# Fitting a two-helix minibinder to a NifU N-terminal domain

How can one small protein cover exposed hydrophobic side chains while also satisfying the charges and bare backbone groups beside them? That was the problem at this site, where a helix bearing tryptophan and isoleucine lay next to loops rich in cysteine and glycine. The target was the NIF system FeS cluster assembly NifU N-terminal domain-containing protein from the Microgenomates group.

Target sequence: MDLYKELLIDHWKNPRNFKRLKRATSRVKLVNPLCGDKMTLELKVENGEIADVGFSGTGCIISQAAGSLLTEEVRKLKKLDKICKIDEKEYFKILGTNVVPGRKKCALLAYQALKKALEGNGRQNT

Starting binder, 64 residues: MEREELRRLRRAMRELFVRFVDEALRLLRSGRISRAEFNTIIDDLDVMQSAFNRLIDELIEALQ

In silico complex, binder last:
Amino acid sequence: MDLYKELLIDHWKNPRNFKRLKRATSRVKLVNPLCGDKMTLELKVENGEIADVGFSGTGCIISQAAGSLLTEEVRKLKKLDKICKIDEKEYFKILGTNVVPGRKKCALLAYQALKKALEGNGRQNT
Amino acid sequence: MEREELRRLRRAMRELFVRFVDEALRLLRSGRISRAEFNTIIDDLDVMQSAFNRLIDELIEALQ
Repeated sequence: MDLYKELLIDHWKNPRNFKRLKRATSRVKLVNPLCGDKMTLELKVENGEIADVGFSGTGCIISQAAGSLLTEEVRKLKKLDKICKIDEKEYFKILGTNVVPGRKKCALLAYQALKKALEGNGRQNT
Repeated sequence: MEREELRRLRRAMRELFVRFVDEALRLLRSGRISRAEFNTIIDDLDVMQSAFNRLIDELIEALQ
């Protein structure tokens, strides 16, 4: 069994952090123009750390599983300084997988939402 | 308005996609399909899920 596909299926069926935040300090909504997948990503930042994180939206297996995996990693890292250093290469390591041919834009939806959400909080932290 | 019916349809289709994925897993684990065939099925279902969600969103927007 390819653990990669099972891991993505688990996170799609049972997404972690799949919720709206009551008092988000940052909120980003993105739509992938190629496939139409939608994601809202929300952060609650306190003293340079993530107090809470959530994502919601509609989409395919890849985009939803990525939201679940990425927000889990955000919660583990906790510090904005570390989270801001996640680049595309590190992001695909977090997904635990090879790049999906032809589906890269769907796979990057969660990553782009996180980058935008951090831009607002980075400005507040300085 | 019919927006709530469209949202119910989205949820029902998600449940159907889950059933398809579970069946594909069953076939893989029983050796009736290869890993390559399983990966193709999941990729195809992924594309279909995106298209269906886009269709629902377009219909919801048209009702506004």

All structures and binding outcomes described here were predicted by computation, and none was measured. Each variant was made by mutating the best design so far and was compared with it, and mutations were carried forward only where stated.

## 1. R14→Q/F38→Y/Q49→F

With R14→Q/F38→Y/Q49→F present, the binder's predicted hold on the target loosened. In helix 1, Q14 lost the arginine's hydrogen bond to the backbone of target W12. In helix 2, Y38 only grazed target I9, and F49 lay against target W12 and G59–I61 but could not keep the glutamine's hydrogen bond to G59. The added packing apparently did not repay these losses.

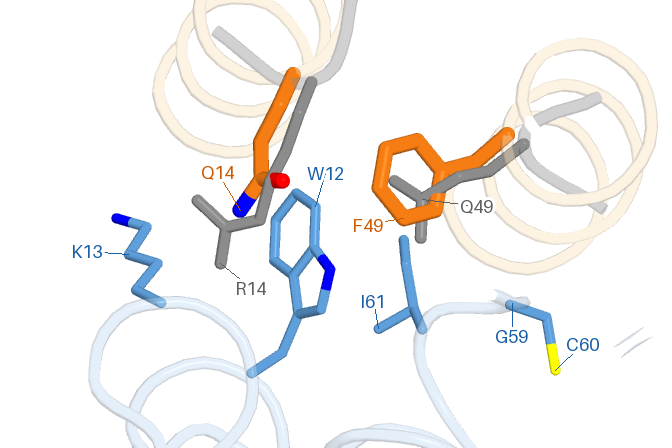
Q49→F and R14→Q near target W12, K13 and G59–I61, with old side chains in gray, new ones in orange and target residues in blue. Here and below, any dashes link polar atoms that lie close in one sampled model; the text follows the consensus of the predictions, so the two can differ.

## 2. D57→N

Under D57→N, predicted binding was better. This helix 2 residue traded a salt bridge with target K38 for a hydrogen bond to the backbone of target G36. A neutral amide can donate hydrogen bonds, and it may have suited a loop that also carried the acidic D37. The mutation was carried forward in the new best design so far.

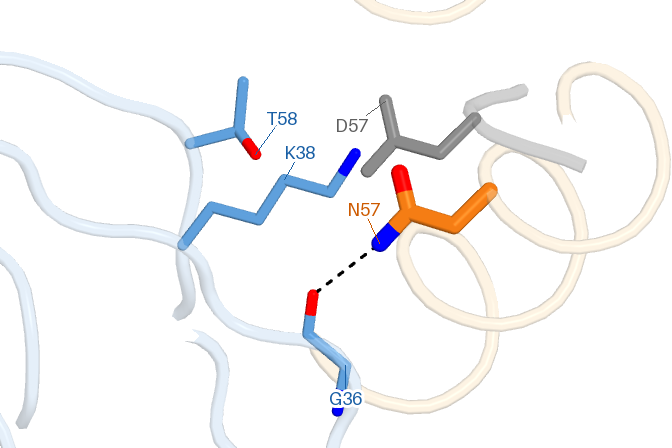
D57→N beside target G36, K38 and T58.

## 3. R10→A/I42→K/Q49→N

Against the best design so far, R10→A/I42→K/Q49→N was predicted to bind far more weakly. No reliable complex emerged, so only the old contacts offered clues. Binder R10 had rested on target T58, I42 on target K5 and I9, and Q49 had reached the backbone of target I61. Placing a lysine beside K5 and shortening the amide were both plausible costs.

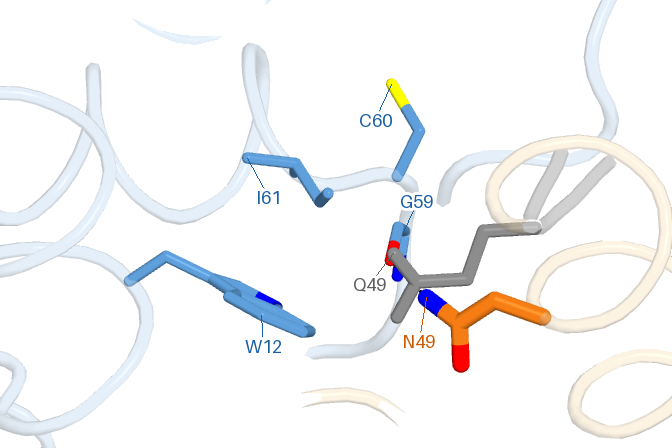
Q49→N with target W12 and G59–I61.

## 4. L25→I/D46→N/R54→M

Once L25→I/D46→N/R54→M was introduced, the modelled grip slackened. Binder N46 kept the hydrogen bonds to the backbone of target I61 and I62 but, being neutral, lost the salt bridge with target R103. I25 scarcely reached target I9, and M54 exchanged a hydrogen bond to target L34 for packing on C35 and G36. The missing charge was a suspect, though it was not tested alone.

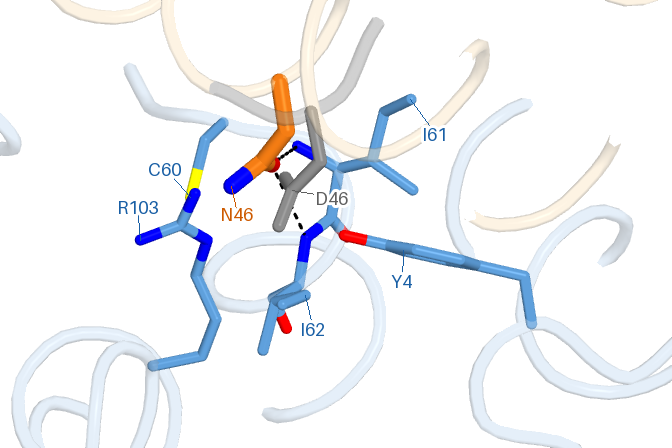
D46→N among target C60, I61, I62 and R103.

## 5. R10→H/I42→D/N53→H

Under R10→H/I42→D/N53→H, computed binding was far worse, and the binder could not be placed with confidence. The mutations altered its contact with target T58, its cover over target I9 and its hydrogen bond from N53 to the backbone of target G59. Both variants with a charge at position 42 had now fared badly, but both also changed R10, so the cause remained open.

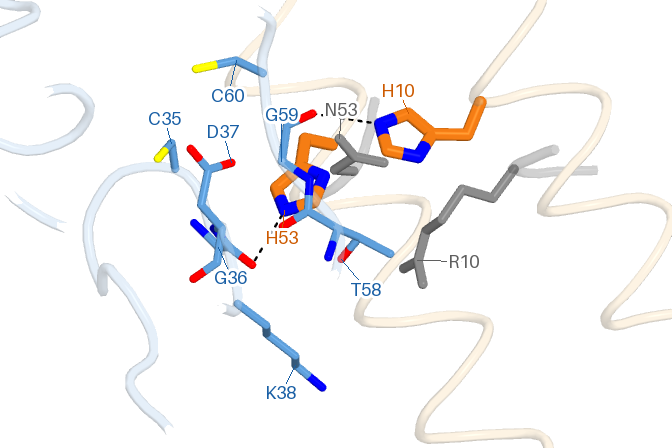
N53→H and R10→H near target C35–K38 and T58–C60.

## 6. F17→L/V18→I/Q49→E

The F17→L/V18→I/Q49→E variant and the best design so far were predicted to bind about equally. In helix 1, L17 still lay against target W12, while I18 touched both W12 and K13. E49 kept the hydrogen bond to the backbone of target I61 and added one to W12. These conservative replacements seemed to do much the same work as the originals.

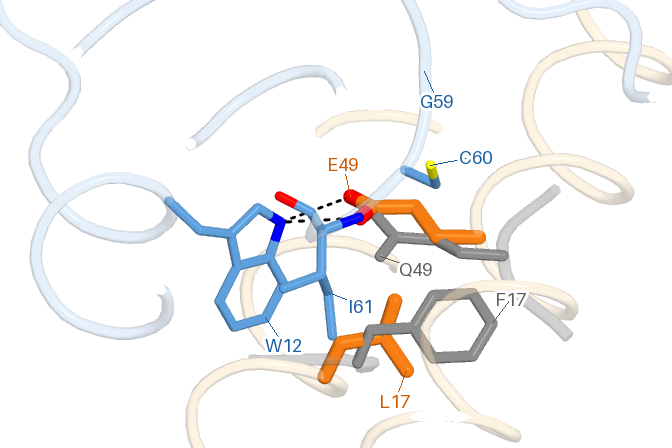
Q49→E and F17→L around target W12 and G59–I61.

## 7. Q49→E

With Q49→E alone, the predicted hold stayed about the same. Glutamate has glutamine's reach, and it again hydrogen-bonded to target W12 and the I61 backbone, suggesting that charge mattered little here. As in the previous variant, binder N57 lost its bond to target G36 at no net cost, so that bond may not fully explain the gain from D57→N.

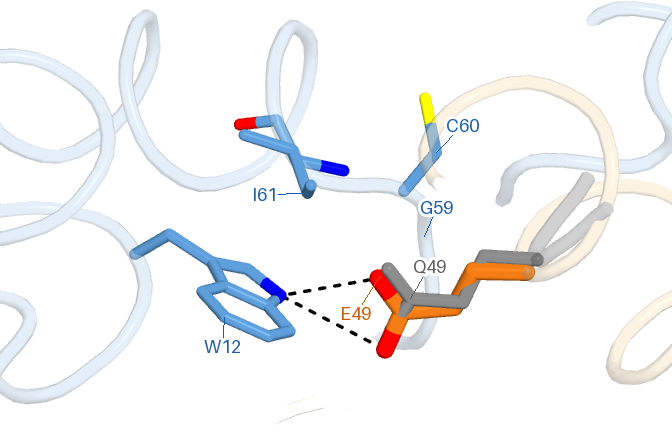
Q49→E between target W12 and G59–I61.

## 8. N39→D

Under N39→D, predicted binding was essentially unaffected. Both side chains rested against target K5 from helix 2, and the aspartate formed no salt bridge. Binder D43 already paired with that lysine, which may have left little for another acid to add.

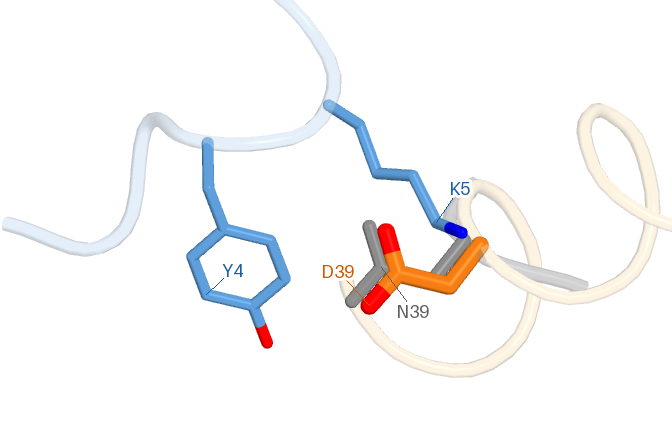
N39→D beside target Y4 and K5.

## 9. D22→A/L28→Y/L45→I

Compared with the best design so far, D22→A/L28→Y/L45→I bound more weakly in the prediction. A22 gave up helix 1's salt bridge with target K13. Y28, like the leucine, only brushed target E6, while I45 made closer contact with target I61. The lost ion pair was a reasonable explanation, although binder R35 also lost its pairing with target E6 as R29 gained one.

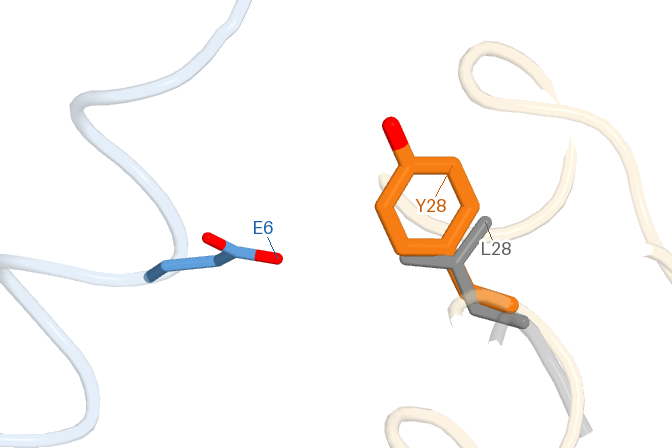
L28→Y near target E6.

## 10. V21→E

With V21→E present, the expected hold loosened sharply, and no dependable binding arrangement was found. The valine had sat in helix 1 against target I9 and W12. A carboxylate there would have to shed water without a nearby countercharge, the likely reason that one mutation cost so much.

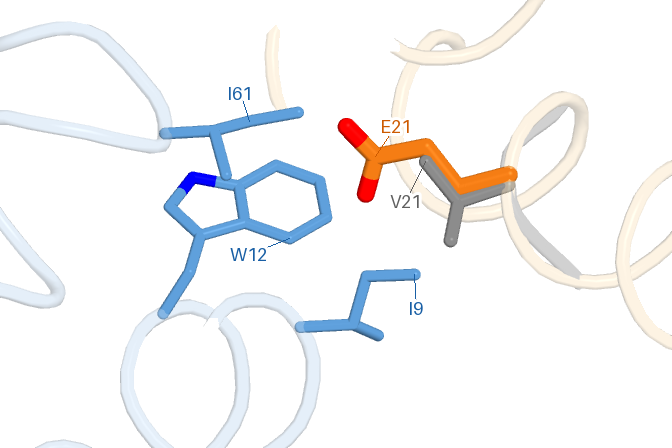
V21→E with target I9, W12 and I61, the variant superimposed on the earlier design's pose.

## 11. D22→I/L45→F/R54→H

Under D22→I/L45→F/R54→H, modelled binding was worse. I22 touched target K13 without pairing with its charge, F45 met target W12 and I61, and H54 lay on target G36 instead of bonding to the L34 backbone. Binder D46 and V47 also lost some contact with target R103. Again, extra packing apparently failed to replace polar contacts.

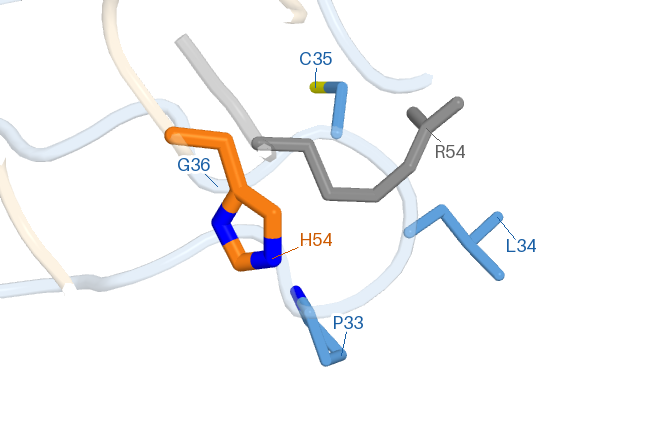
R54→H alongside target P33–G36.

## 12. N39→W

The N39→W variant was predicted to bind far more weakly than the best design so far. The tryptophan found no lasting partner, whereas the asparagine had touched target K5. Binder D43 lost its salt bridge with K5, R35 lost its own with target E6, and I42 left target I9. The bulky ring probably disturbed the seating of helix 2.

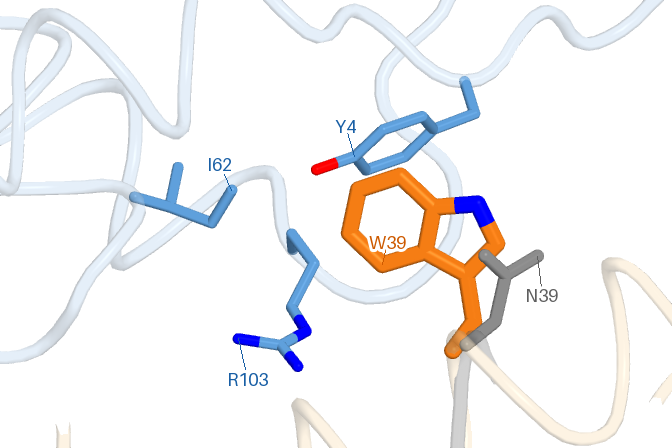
N39→W with target Y4, I62 and R103, the old binder superimposed on the new pose.

## 13. F17→L/V18→I/R54→I

With F17→L/V18→I/R54→I in place, the predicted hold tightened. L17 and I18 covered target W12, with I18 also reaching K13, and I54 settled against target C35 in place of arginine's bond to the L34 backbone. Binder R14 gained a hydrogen bond to the target K13 backbone, and Q49 gained one to W12.

The first two mutations had made little difference in variant 6, hinting that a compact hydrophobic residue beside C35 helped, though R54→I was never isolated. All three were carried forward in the new best design so far.

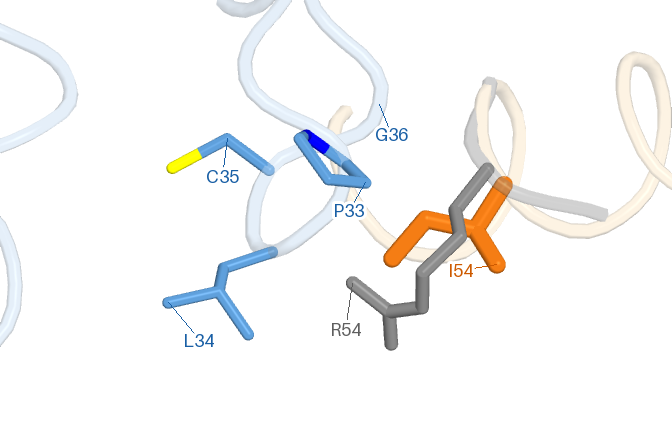
R54→I alongside target P33–G36.

## 14. Q49→D

Under Q49→D, predicted binding was worse. The aspartate still bonded to the backbone of target I61 but lost the hydrogen bonds to target W12 and G59. Since glutamate had been tolerated, the shorter reach was a likelier cause than the charge.

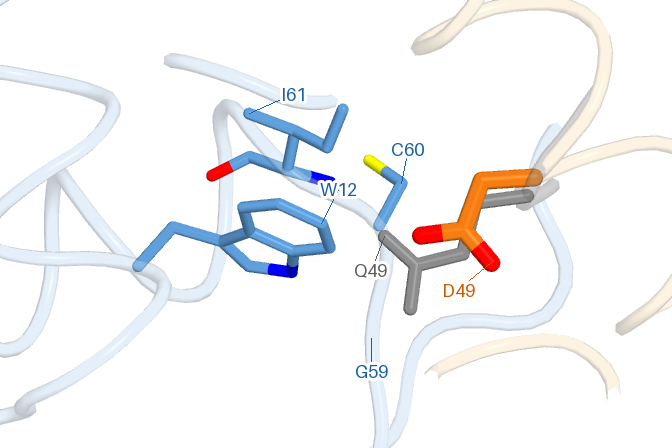
Q49→D near target W12 and G59–I61.

## 15. R35→T

Next to the best design so far, R35→T was computed to bind more weakly. From the start of helix 2, the arginine had lain against target D2 and formed a salt bridge with target E6. Threonine barely reached target M1 and D2, and presumably lacked the length and charge to engage this acidic patch.

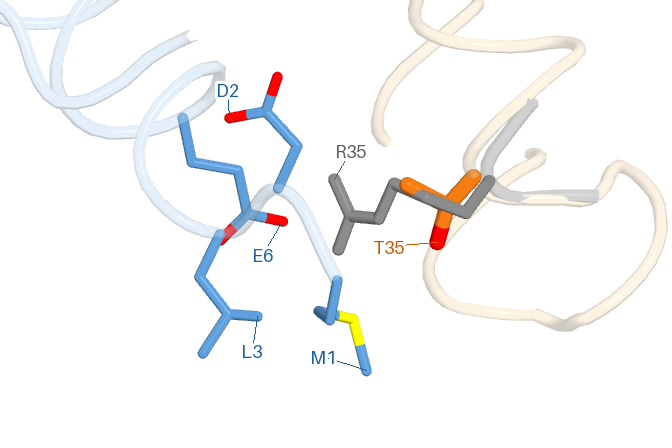
R35→T facing target M1, D2, L3 and E6.

## 16. R35→L/Q49→F/I54→E

Given R35→L/Q49→F/I54→E, the modelled grip became much looser. L35 touched target D2 but could not pair with E6, F49 lost all of the glutamine's hydrogen bonds, and E54 put a charge against target C35. Binder D46 also lost contact with target I62. Several modest losses may have compounded.

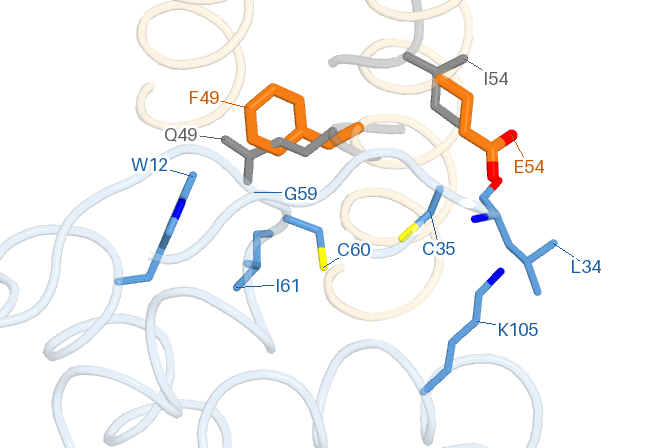
Q49→F and I54→E with target W12, L34, C35 and G59–I61.

## 17. L25→Y/R35→Y/S50→D

Under L25→Y/R35→Y/S50→D, expected binding was far worse. Y25 gained packing on target E6 and I9, but Y35 lost the salt bridge with E6. D50 paired with target R103, yet it gave up serine's hydrogen bond to the C35 backbone and sat close to target D37. Repulsion between those acids may have offset the new salt bridge.

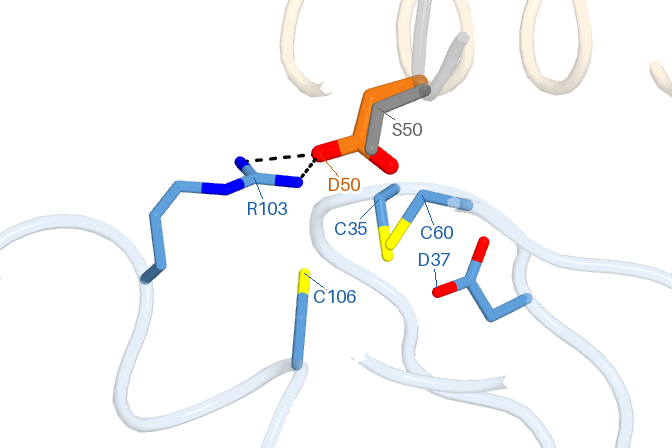
S50→D among target C35, D37, C60 and R103.

## 18. D46→Q

The D46→Q variant was predicted to bind far more weakly than the best design so far. Glutamine kept the hydrogen bonds to the backbone of target I61 and I62 but lost the salt bridge with target R103. Binder V47 and S50 lost their R103 contacts too. Together with the earlier asparagine variant, this suggested that the position needed a negative charge, with the extra length perhaps adding strain.

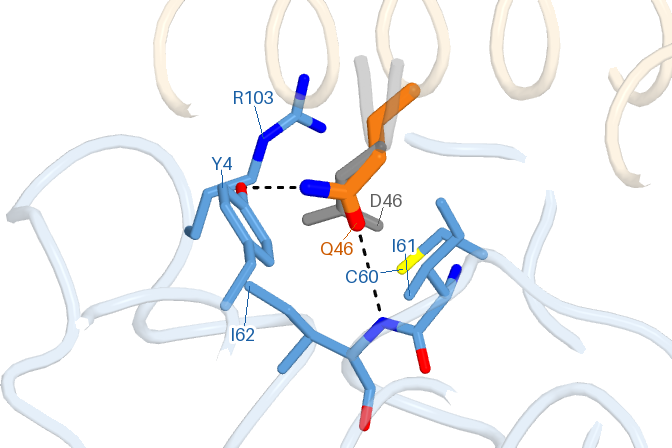
D46→Q among target C60, I61, I62 and R103.

## 19. R10→L/V21→F/L45→M

With R10→L/V21→F/L45→M present, the predicted hold weakened greatly. L10 lost contact with target T58, and M45 lay against target I61. F21 touched target I9 but no longer W12, while binder F38 came away from I9. The ring may have been too large for the valine's place, although the three mutations could not be separated.

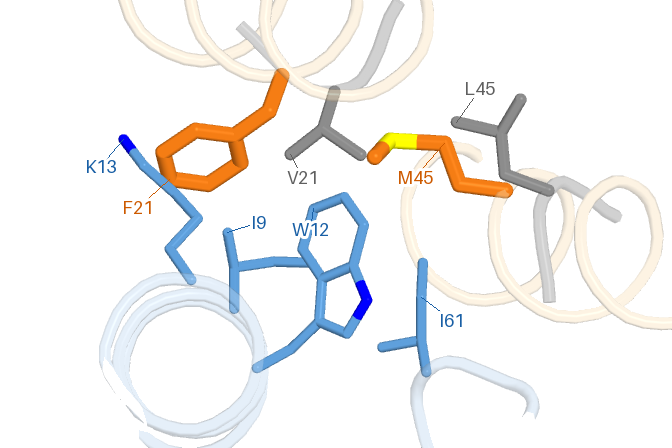
V21→F and L45→M near target I9, W12, K13 and I61.

## What this target wants from a binder

The best design overall was variant 13, carrying F17→L/V18→I/R54→I/D57→N. It was predicted to bind far better than the starting design, with a confidently modelled interface.

Final sequence: MEREELRRLRRAMRELLIRFVDEALRLLRSGRISRAEFNTIIDDLDVMQSAFNILINELIEALQ

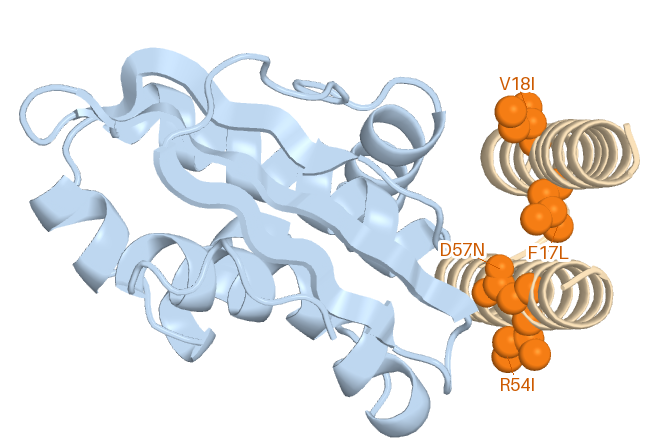
The whole final complex, with the target in pale blue, the binder in pale orange and side chains that differ from the start as orange spheres.

On helix 1, the predictions favored moderately sized hydrophobic residues at 17, 18 and 21 against target I9 and W12, with valine at 21. On helix 2, they favored aspartate at 46 for target R103 and the I61–I62 backbone, glutamine or glutamate at 49 to span W12 and I61, arginine at 35 for E6, a small polar residue at 39 and asparagine at 57. Less certain preferences, drawn from combined mutations, were an acid at 22 for target K13, isoleucine at 42 and 54, and serine at 50.

The predictions argued against a charge at 21, bulk at 39, a neutral amide at 46 and a shortened side chain at 49. Variants that gained packing while giving up several polar contacts generally fared poorly.